Q: What surface does this antibody Fv cover on its target, plasmid maintenance system killer protein?

A: It lies across several helices and nearby loops, a mix of charged and nonpolar side chains. Every structure here is computed, and every verdict on binding is a prediction rather than a measurement.

Q: The target sequence is: MKVILSDKLKKSIGEDYRHLNKKAGQYSRVFKRRINEIKSMANCGDYLRYGLGNPHLLDGDFEGHLGVNISSNYRLIVRLCTSDYSPESLAACDKVIIEGVVDYHGKRSWIIP

The starting Fv, numbered sequentially along each chain, is: VH: DVQLQESGPSLVKPSQTLSLTCSVTGDSKNIGILSWIRKFPGNRLEYMGYVMTFGNTNYNPSLKSRISITRDTSKNQYYLDLNSVTTEDTATYYCANLQNGYWGQGTLVTVSA VL: DIVLTQSPATLSVTPGNSVSLSCRASQSVDSYLHWYQQKSHESPRLLIKYTSIRQSGIPSRFSGSGSGTDFTLSINSVETEDFGMYFCQQDYNHNLTFGGGTKLEIK

Folding the sequences together gives this model.
């Protein structure tokens, strides 16, 4: 599956992740691991069903995204390039955009960018 | 283009362990899940189990006491071990990435005294 | 286990005619039902994923339909290259199962 960093995320951490440790600290390894796990899947449907870290569809302000665990409190937020959440549409979704990392502890807040 | 190829013995004696290797070549970045499937005489297909590149194994409950599926990431190889075989384990064995429809050519294994 | 029952076991057809192959699941598999073709001495070939999504390189004469427990593979105007075995497969859960197959043969 093709994985793209959002423009905001690229600006924050660099395309080569050169500022990732500064932004993510101890979670940098898991961040990179999640990216590689997503890349290894053929499509969004497969990732949601088989992926590690409890990938799941989001609602509300994050409609059209999935979240996957970085830690107990931190989630990687991934924008889906899909028209709906049917199995067929999720299987056709072979490109995603990484938006960043959100802290779900208390009120939701962006850690990265 | 991904290519899968099974290798191993074509004849195994009862009570021994059947051991097969699946070699993955070509552009394998979307092979997140590698499955083993066998076809018995009479055209019955049976799912045996899978291993994920970054995670879990899953085994058919009917085989769970006898099966082990493993991976060597450095060699891009996957392994099937089936313990305590009987003549009923005679089949053509396939490795596959079912999500993308990639199948090996299959290897016939005969279990005979 | 989710049991997939295919019918008929054998289907004899004259080339140019259309056929429908049935797959029935013992419980709902939603749309997680896939179709394979297997000719003699070949590996299975993925035809249709997720009930109705034709895979790249598969002729338009193949189509899939259904939902839940009842699924159909249709072949419009069967060609001589279409004869062989056809299997349905579900991955609604992680314990994947295959149907018993339908043999499509020349009448």
């Amino acid at each position: 599956m093709k994985v793209i960093l959002s423009d905001k995320l690229k600006k924050s951490i660099g395309e080569d992740y050169r500022h990732l440790n500064k932004k993510a600290g101890q979670y940098s390894r898991v961040f990179k691991r999640r990216i590689n796990e997503i890349k290894s899947m053929a499509n969004c449907g497969d990732y949601l069903r088989y992926g590690l870290g409890n990938p799941h569809l989001l609602d509300g302000d994050f409609e059209g995204h999935l979240g996957v665990n970085i830690s107990s409190n931190y989630r990687l937020i991934v924008r889906l390039c899909t028209s709906d959440y049917s199995p067929e549409s999720l299987a056709a979704c072979d490109k995603v955009i990484i938006e960043g990392v959100v802290d779900y502890h208390g009120k939701r807040s962006w850690i990265i960018p | 283009d991904v290519q899968l190829q099974e290798s191993g013995p074509s004849l195994v004696k009862p009570s021994q362990t059947l051991s097969l290797t699946c070699s993955v070549t070509g552009d394998s970045k979307n092979i997140g899940i590698l499955s083993w499937i066998r076809k018995f005489p009479g055209n019955r297909l049976e799912y045996m189990g899978y291993v994920m590149t970054f995670g879990n194994t899953n085994y058919n409950p009917s085989l769970k006491s006898r099966i082990s599926i493993t991976r060597d990431t450095s060699k891009n190889q996957y392994y099937l071990d089936l313990n305590s075989v009987t003549t009923e384990d005679t089949a053509t064995y396939y490795c596959a990435n079912l999500q993308n429809g990639y199948w090996g050519q299959g290897t016939l294994v005969t279990v005979s005294a | 286990d989710i049991v997939l029952t295919q019918s008929p076991a054998t289907l004899s057809v004259t080339p140019g005619n259309s056929v429908s192959l049935s797959c029935r699941a013992s419980q709902s598999v939603d749309s997680y039902l896939h179709w394979y073709q297997q000719k003699s001495h070949e590996s299975p070939r993925l035809l249709i994923k997720y009930t109705s999504i034709r895979q790249s390189g598969i002729p338009s004469r193949f189509s899939g339909s259904g939902s839940g427990t009842d699924f159909t593979l249709s072949i419009n105007s069967v060609e001589t290259e279409d004869f062989g075995m056809y299997f349905c497969q579900q991955d609604y859960n992680h314990n994947l199962t295959f149907g018993g197959g339908t043999k499509l043969e020349i009448k």

Round one combines heavy-chain I33→E/G55→S with light-chain I53→M. I33 rests on target M41 and Y50, G55 grazes target L52, and I53 sits against target E88. Does the variant at least match the start?

A: No, it is predicted to fall far short, with no reliable pose. Burying a charge where I33 meets nonpolar side chains could be costly, but the three substitutions can't be separated.

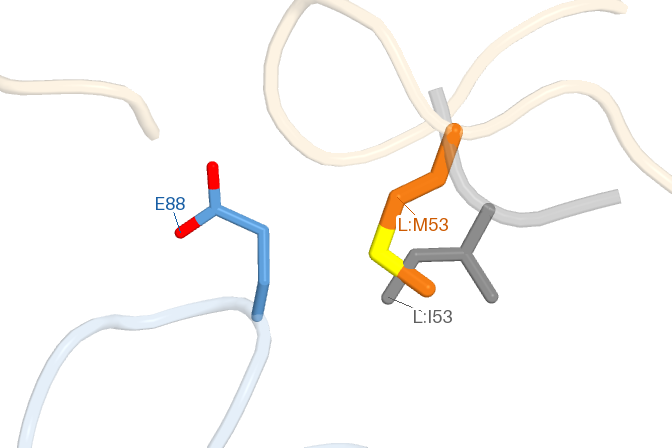
Light-chain I53→M beside target E88, with the old side chain gray, the new one orange and target residues blue. These views use one predicted model apiece and draw its polar contacts as dashes; the description keeps to bonds found in a majority of the models.

Q: Light-chain N95, in CDR-L3, has no steady target contact. Is N95→L stronger, weaker or unchanged?

A: Essentially unchanged, by prediction. Leucine finds no partner either, so the start remains the working design.

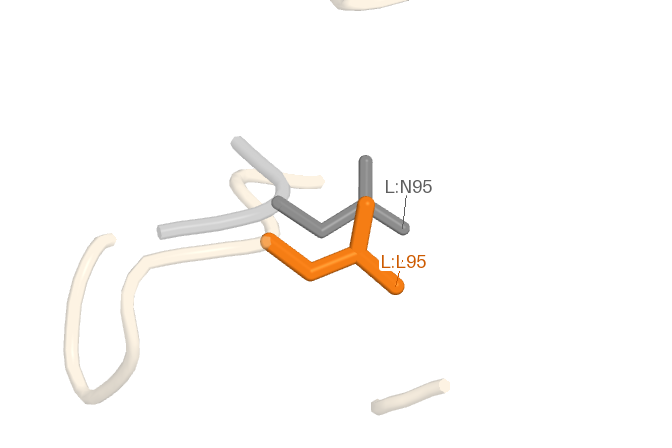
Light-chain N95→L, with no target residue close enough to draw.

Q: What does heavy-chain N100→G with light-chain Y32→W/N93→S do? N100 brushes target A42, Y32 lies against target R49 and P87, and N93 brushes R49.

A: It erodes predicted binding. G100 and S93 lose touch, W32 keeps only R49, and light-chain D91 loses its salt bridge to R49. The fit around that arginine seems disturbed, though no single substitution can be blamed.

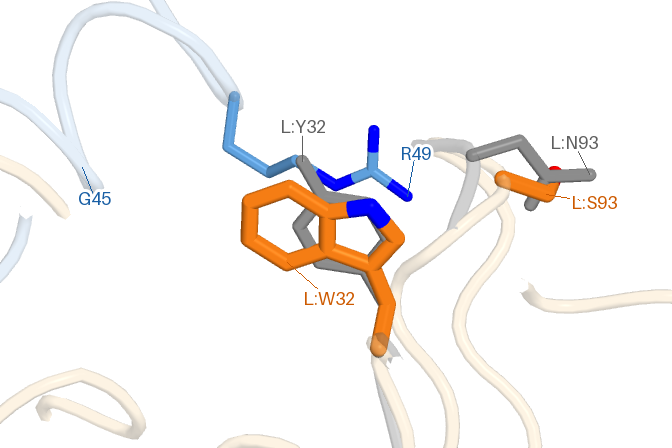
Light-chain Y32→W/N93→S near target G45 and R49, with the old binder laid onto the new pose.

Q: Next is heavy-chain K29→G with light-chain I53→T/D91→V. K29 skims target K39 and S40, I53 meets target E88, and D91 holds target R49 by a salt bridge and a backbone hydrogen bond. Does this keep up with the working design?

A: No, predicted binding is far weaker, and no pose is trustworthy. Valine cannot pair with arginine's charge, which may contribute, but it is one of three changes.

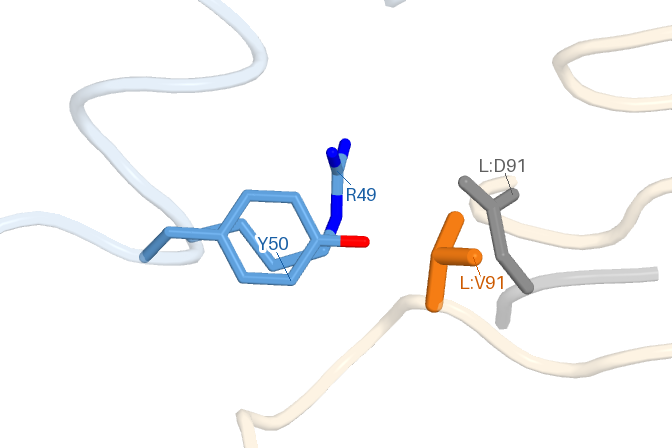
Light-chain D91→V beside target R49 and Y50.

Q: Heavy-chain N30 hydrogen-bonds to the backbone of target M1, while light-chain Y32 and I53 cover target R49, P87 and E88. How would you classify heavy-chain N30→F with light-chain Y32→F/I53→T?

A: As a weaker binder in the model. F32 keeps both tyrosine contacts, but F30 trades the hydrogen bond for a faint touch on target S40, and T53 hardly reaches E88. Either loss could matter, as could the missing tyrosine hydroxyl.

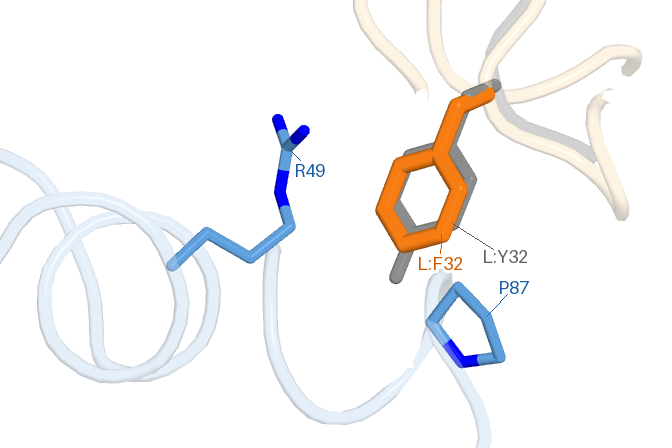
Light-chain Y32→F against target R49 and P87.

Q: Light-chain D30, in CDR-L1, makes no lasting contact. How does D30→N affect binding?

A: It leaves predicted binding about as is. Asparagine also stays clear of the target, suggesting the charge matters little here.

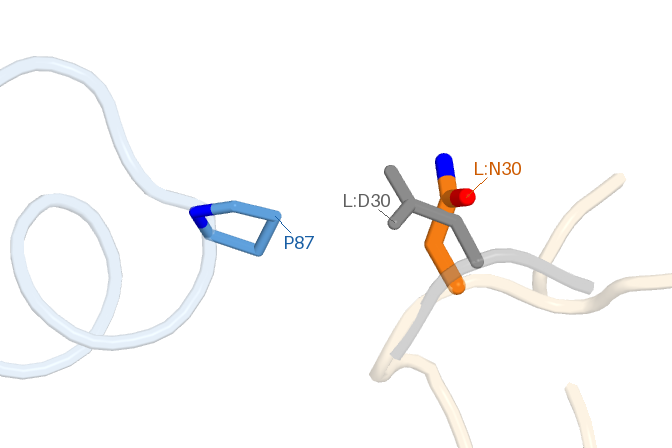
Light-chain D30→N, with target P87 nearby.

Q: Does light-chain D30→E, lengthening that same unengaged side chain, equal the working design?

A: Yes, it is expected to roughly match it. The extra reach finds no steady partner, and D30 stays.

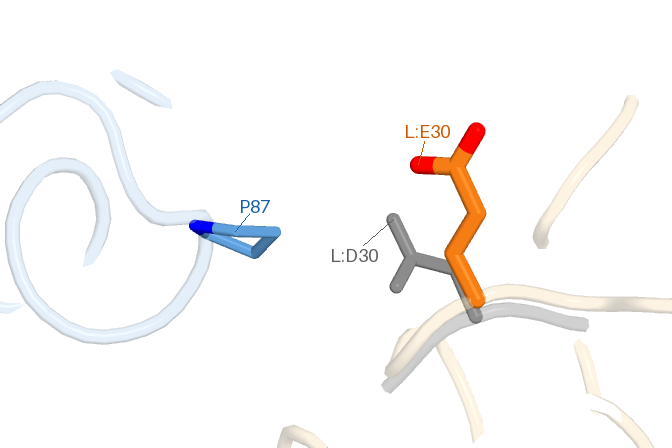
Light-chain D30→E, with target P87 nearby.

Q: Light-chain S31 just grazes target P87 and E88. Where does S31→A belong: stronger, weaker or unchanged?

A: The prediction is about unchanged. Alanine settles against P87, but so small a contact apparently adds little, and it isn't carried forward.

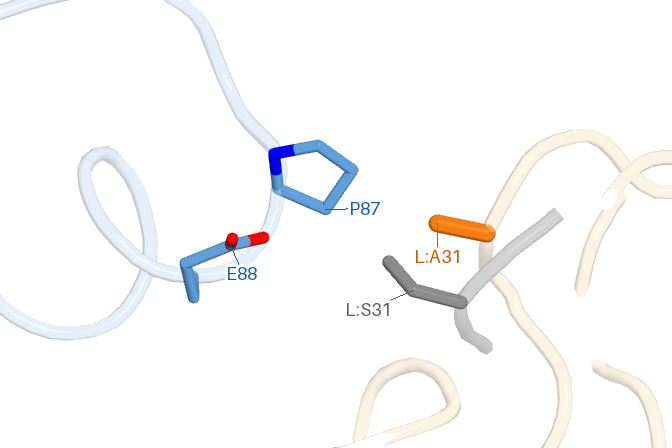
Light-chain S31→A near target P87 and E88.

Q: What is the effect of light-chain Y32→Q alone, replacing the ring that lies on target R49 and P87?

A: Predicted binding drops sharply, leaving no dependable pose. An aromatic ring offers a broad, flat face to arginine and proline, which a flexible glutamine probably cannot replace.

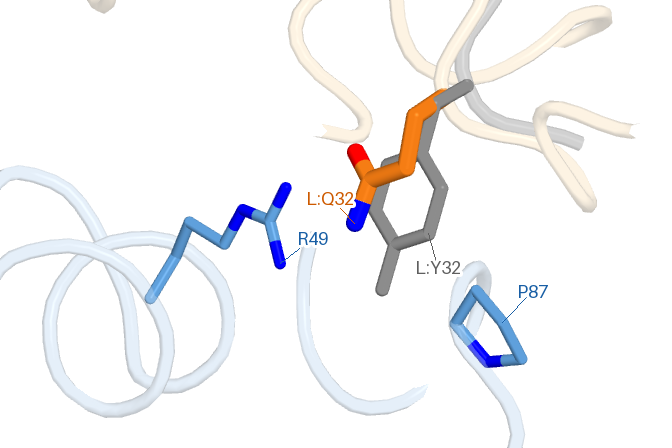
Light-chain Y32→Q beside target R49 and P87.

Q: Now heavy-chain F54→P with light-chain Y32→F/D91→N. F54 leans on target N36 and E37, Y32 on target R49 and P87, and D91 pairs with R49. Does the variant hold its own?

A: No, it is modelled as far weaker, without a credible pose. Proline removes an aromatic ring and constrains CDR-H2, while asparagine removes the charge facing R49. Their separate effects are unknown.

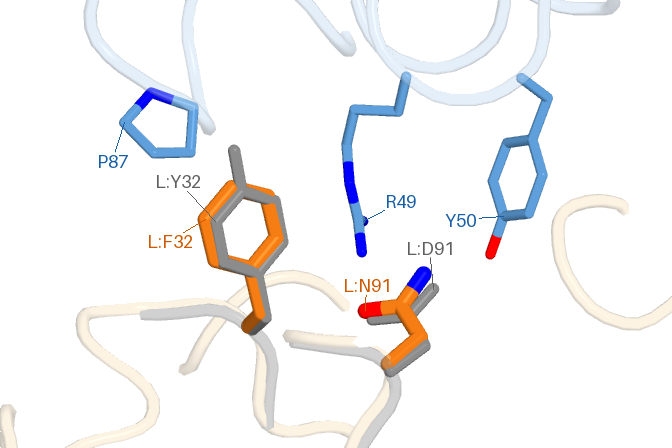
Light-chain Y32→F/D91→N near target R49, Y50 and P87, with the variant laid onto the earlier design's pose.

Q: Heavy-chain M52, in CDR-H2, rests on target Y50. Is M52→A a gain, a loss or neither?

A: Neither, by prediction, so it isn't kept. Alanine only skims target M41, heavy-chain I33 shifts from M41 to target D46, and the light-chain D91 salt bridge disappears. New contacts may compensate: heavy-chain N56 hydrogen-bonds to the target Y50 backbone, and light-chain Y50 meets target E88.

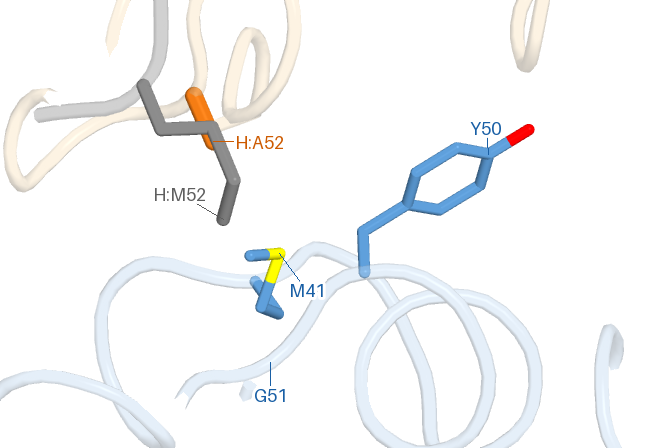
Heavy-chain M52→A near target M41, Y50 and G51.

Q: How does light-chain D91→V act on its own, replacing the aspartate bonded to target R49?

A: It weakens predicted binding. Valine still touches R49, but both polar bonds go and the pose shifts, moving heavy-chain M52 from target Y50 to target E37 and L52. Aspartate probably helps set the pose, though the previous round suggests its salt bridge isn't the whole explanation.

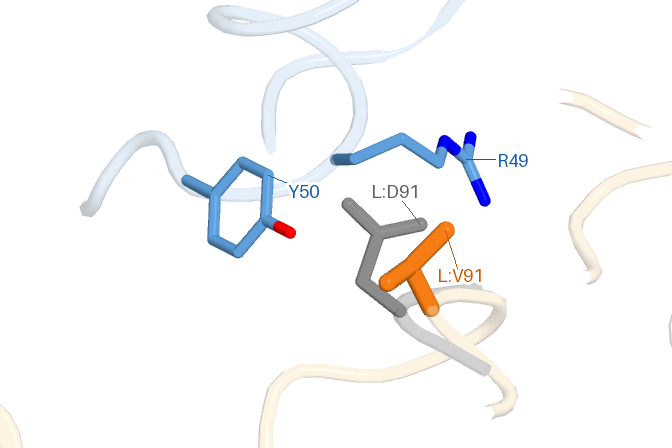
Light-chain D91→V near target R49 and Y50, with the old binder laid onto the new pose.

Q: Does light-chain D91→Y, putting a ring in place of that partner of target R49, reach the working design's level?

A: No, it is predicted to fall well below, with no convincing pose. Tyrosine lacks the charge and is probably too bulky here.

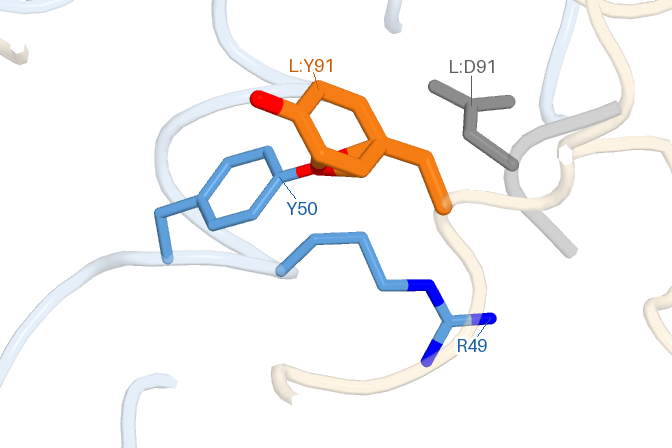
Light-chain D91→Y beside target R49 and Y50.

Q: Back to heavy-chain M52, lying on target Y50. Which way does M52→L go?

A: Toward stronger predicted binding, and it becomes the working design. Leucine nestles against target M41 and L52 instead. Its branched shape likely fits this nonpolar patch better than methionine or the short alanine.

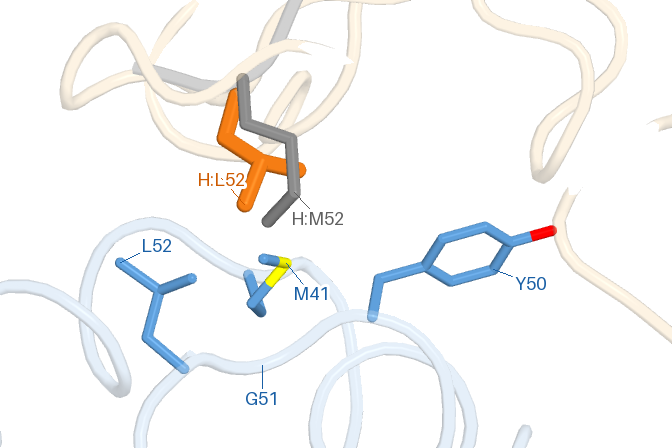
Heavy-chain M52→L among target M41, Y50, G51 and L52.

Q: With heavy-chain L52 now against target M41 and L52, what does L52→E do?

A: It greatly erodes predicted binding, so leucine stays. Glutamate scarcely reaches target L52, and heavy-chain T53 loses its contact with target S40. A carboxylate is probably poorly accommodated on this greasy surface.

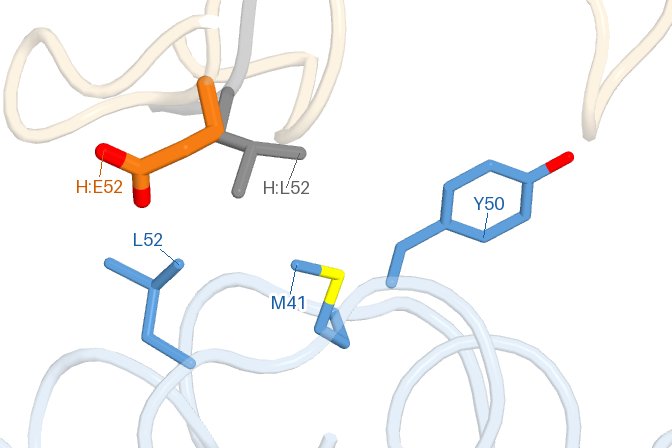
Heavy-chain L52→E near target M41, Y50 and L52.

Q: Consider heavy-chain T53→I with light-chain S31→T/H94→K. T53 touches target S40, S31 grazes target P87, and H94 lies on target Y50 while hydrogen-bonding to the target R49 backbone. Does this measure up to the working design?

A: Yes, it is predicted to surpass it, and all three are kept. I53 spans target N36, E37 and S40, and heavy-chain F54 gains target R33. T31 only brushes P87 and E88, K94 only brushes R49 and Y50, and light-chain Y50 loses a contact with P87. Broader packing on the helix is a plausible cause, but no substitution is tested alone.

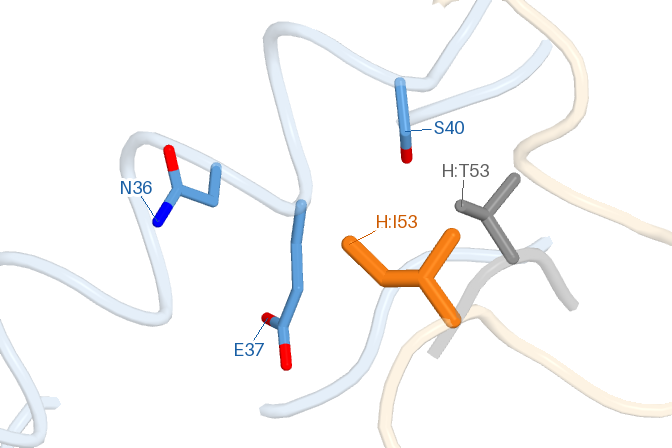
Heavy-chain T53→I against target N36, E37 and S40.

Q: Which design is best overall?

A: The one carrying heavy-chain M52→L/T53→I and light-chain S31→T/H94→K. It has a confidently modelled interface and is predicted to bind far better than the start.

Its sequence is: VH: DVQLQESGPSLVKPSQTLSLTCSVTGDSKNIGILSWIRKFPGNRLEYMGYVLIFGNTNYNPSLKSRISITRDTSKNQYYLDLNSVTTEDTATYYCANLQNGYWGQGTLVTVSA VL: DIVLTQSPATLSVTPGNSVSLSCRASQSVDTYLHWYQQKSHESPRLLIKYTSIRQSGIPSRFSGSGSGTDFTLSINSVETEDFGMYFCQQDYNKNLTFGGGTKLEIK

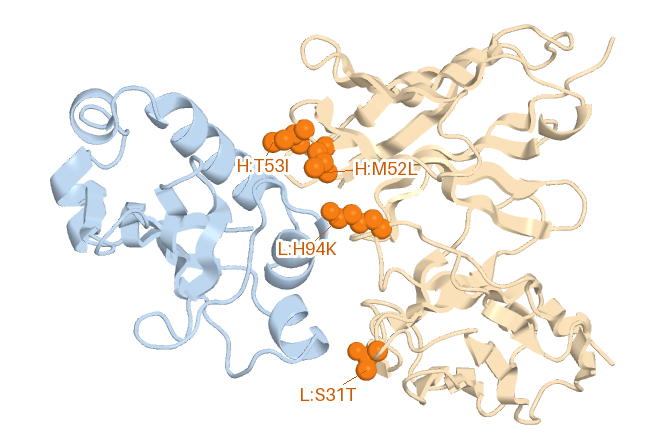
The final complex, with the target pale blue, the binder pale orange and side chains that differ from the start as orange spheres.

Q: What does this target want from a binder?

A: Around target R49, the predictions favor an aromatic ring at light-chain 32, also covering target P87, and aspartate at light-chain 91. On the patch formed by target M41, Y50 and L52, they favor nonpolar packing from heavy-chain I33, Y50 and especially leucine at 52.

Along the target helix from R33 to S40, the best model uses hydrophobic heavy-chain I53 and F54, plus a backbone hydrogen bond from heavy-chain G32, though none is tested singly. Light-chain 30, 31 and 95 tolerate the substitutions tried. The predictions argue against glutamate on the nonpolar patch, glutamine at light-chain 32, and valine or tyrosine at light-chain 91.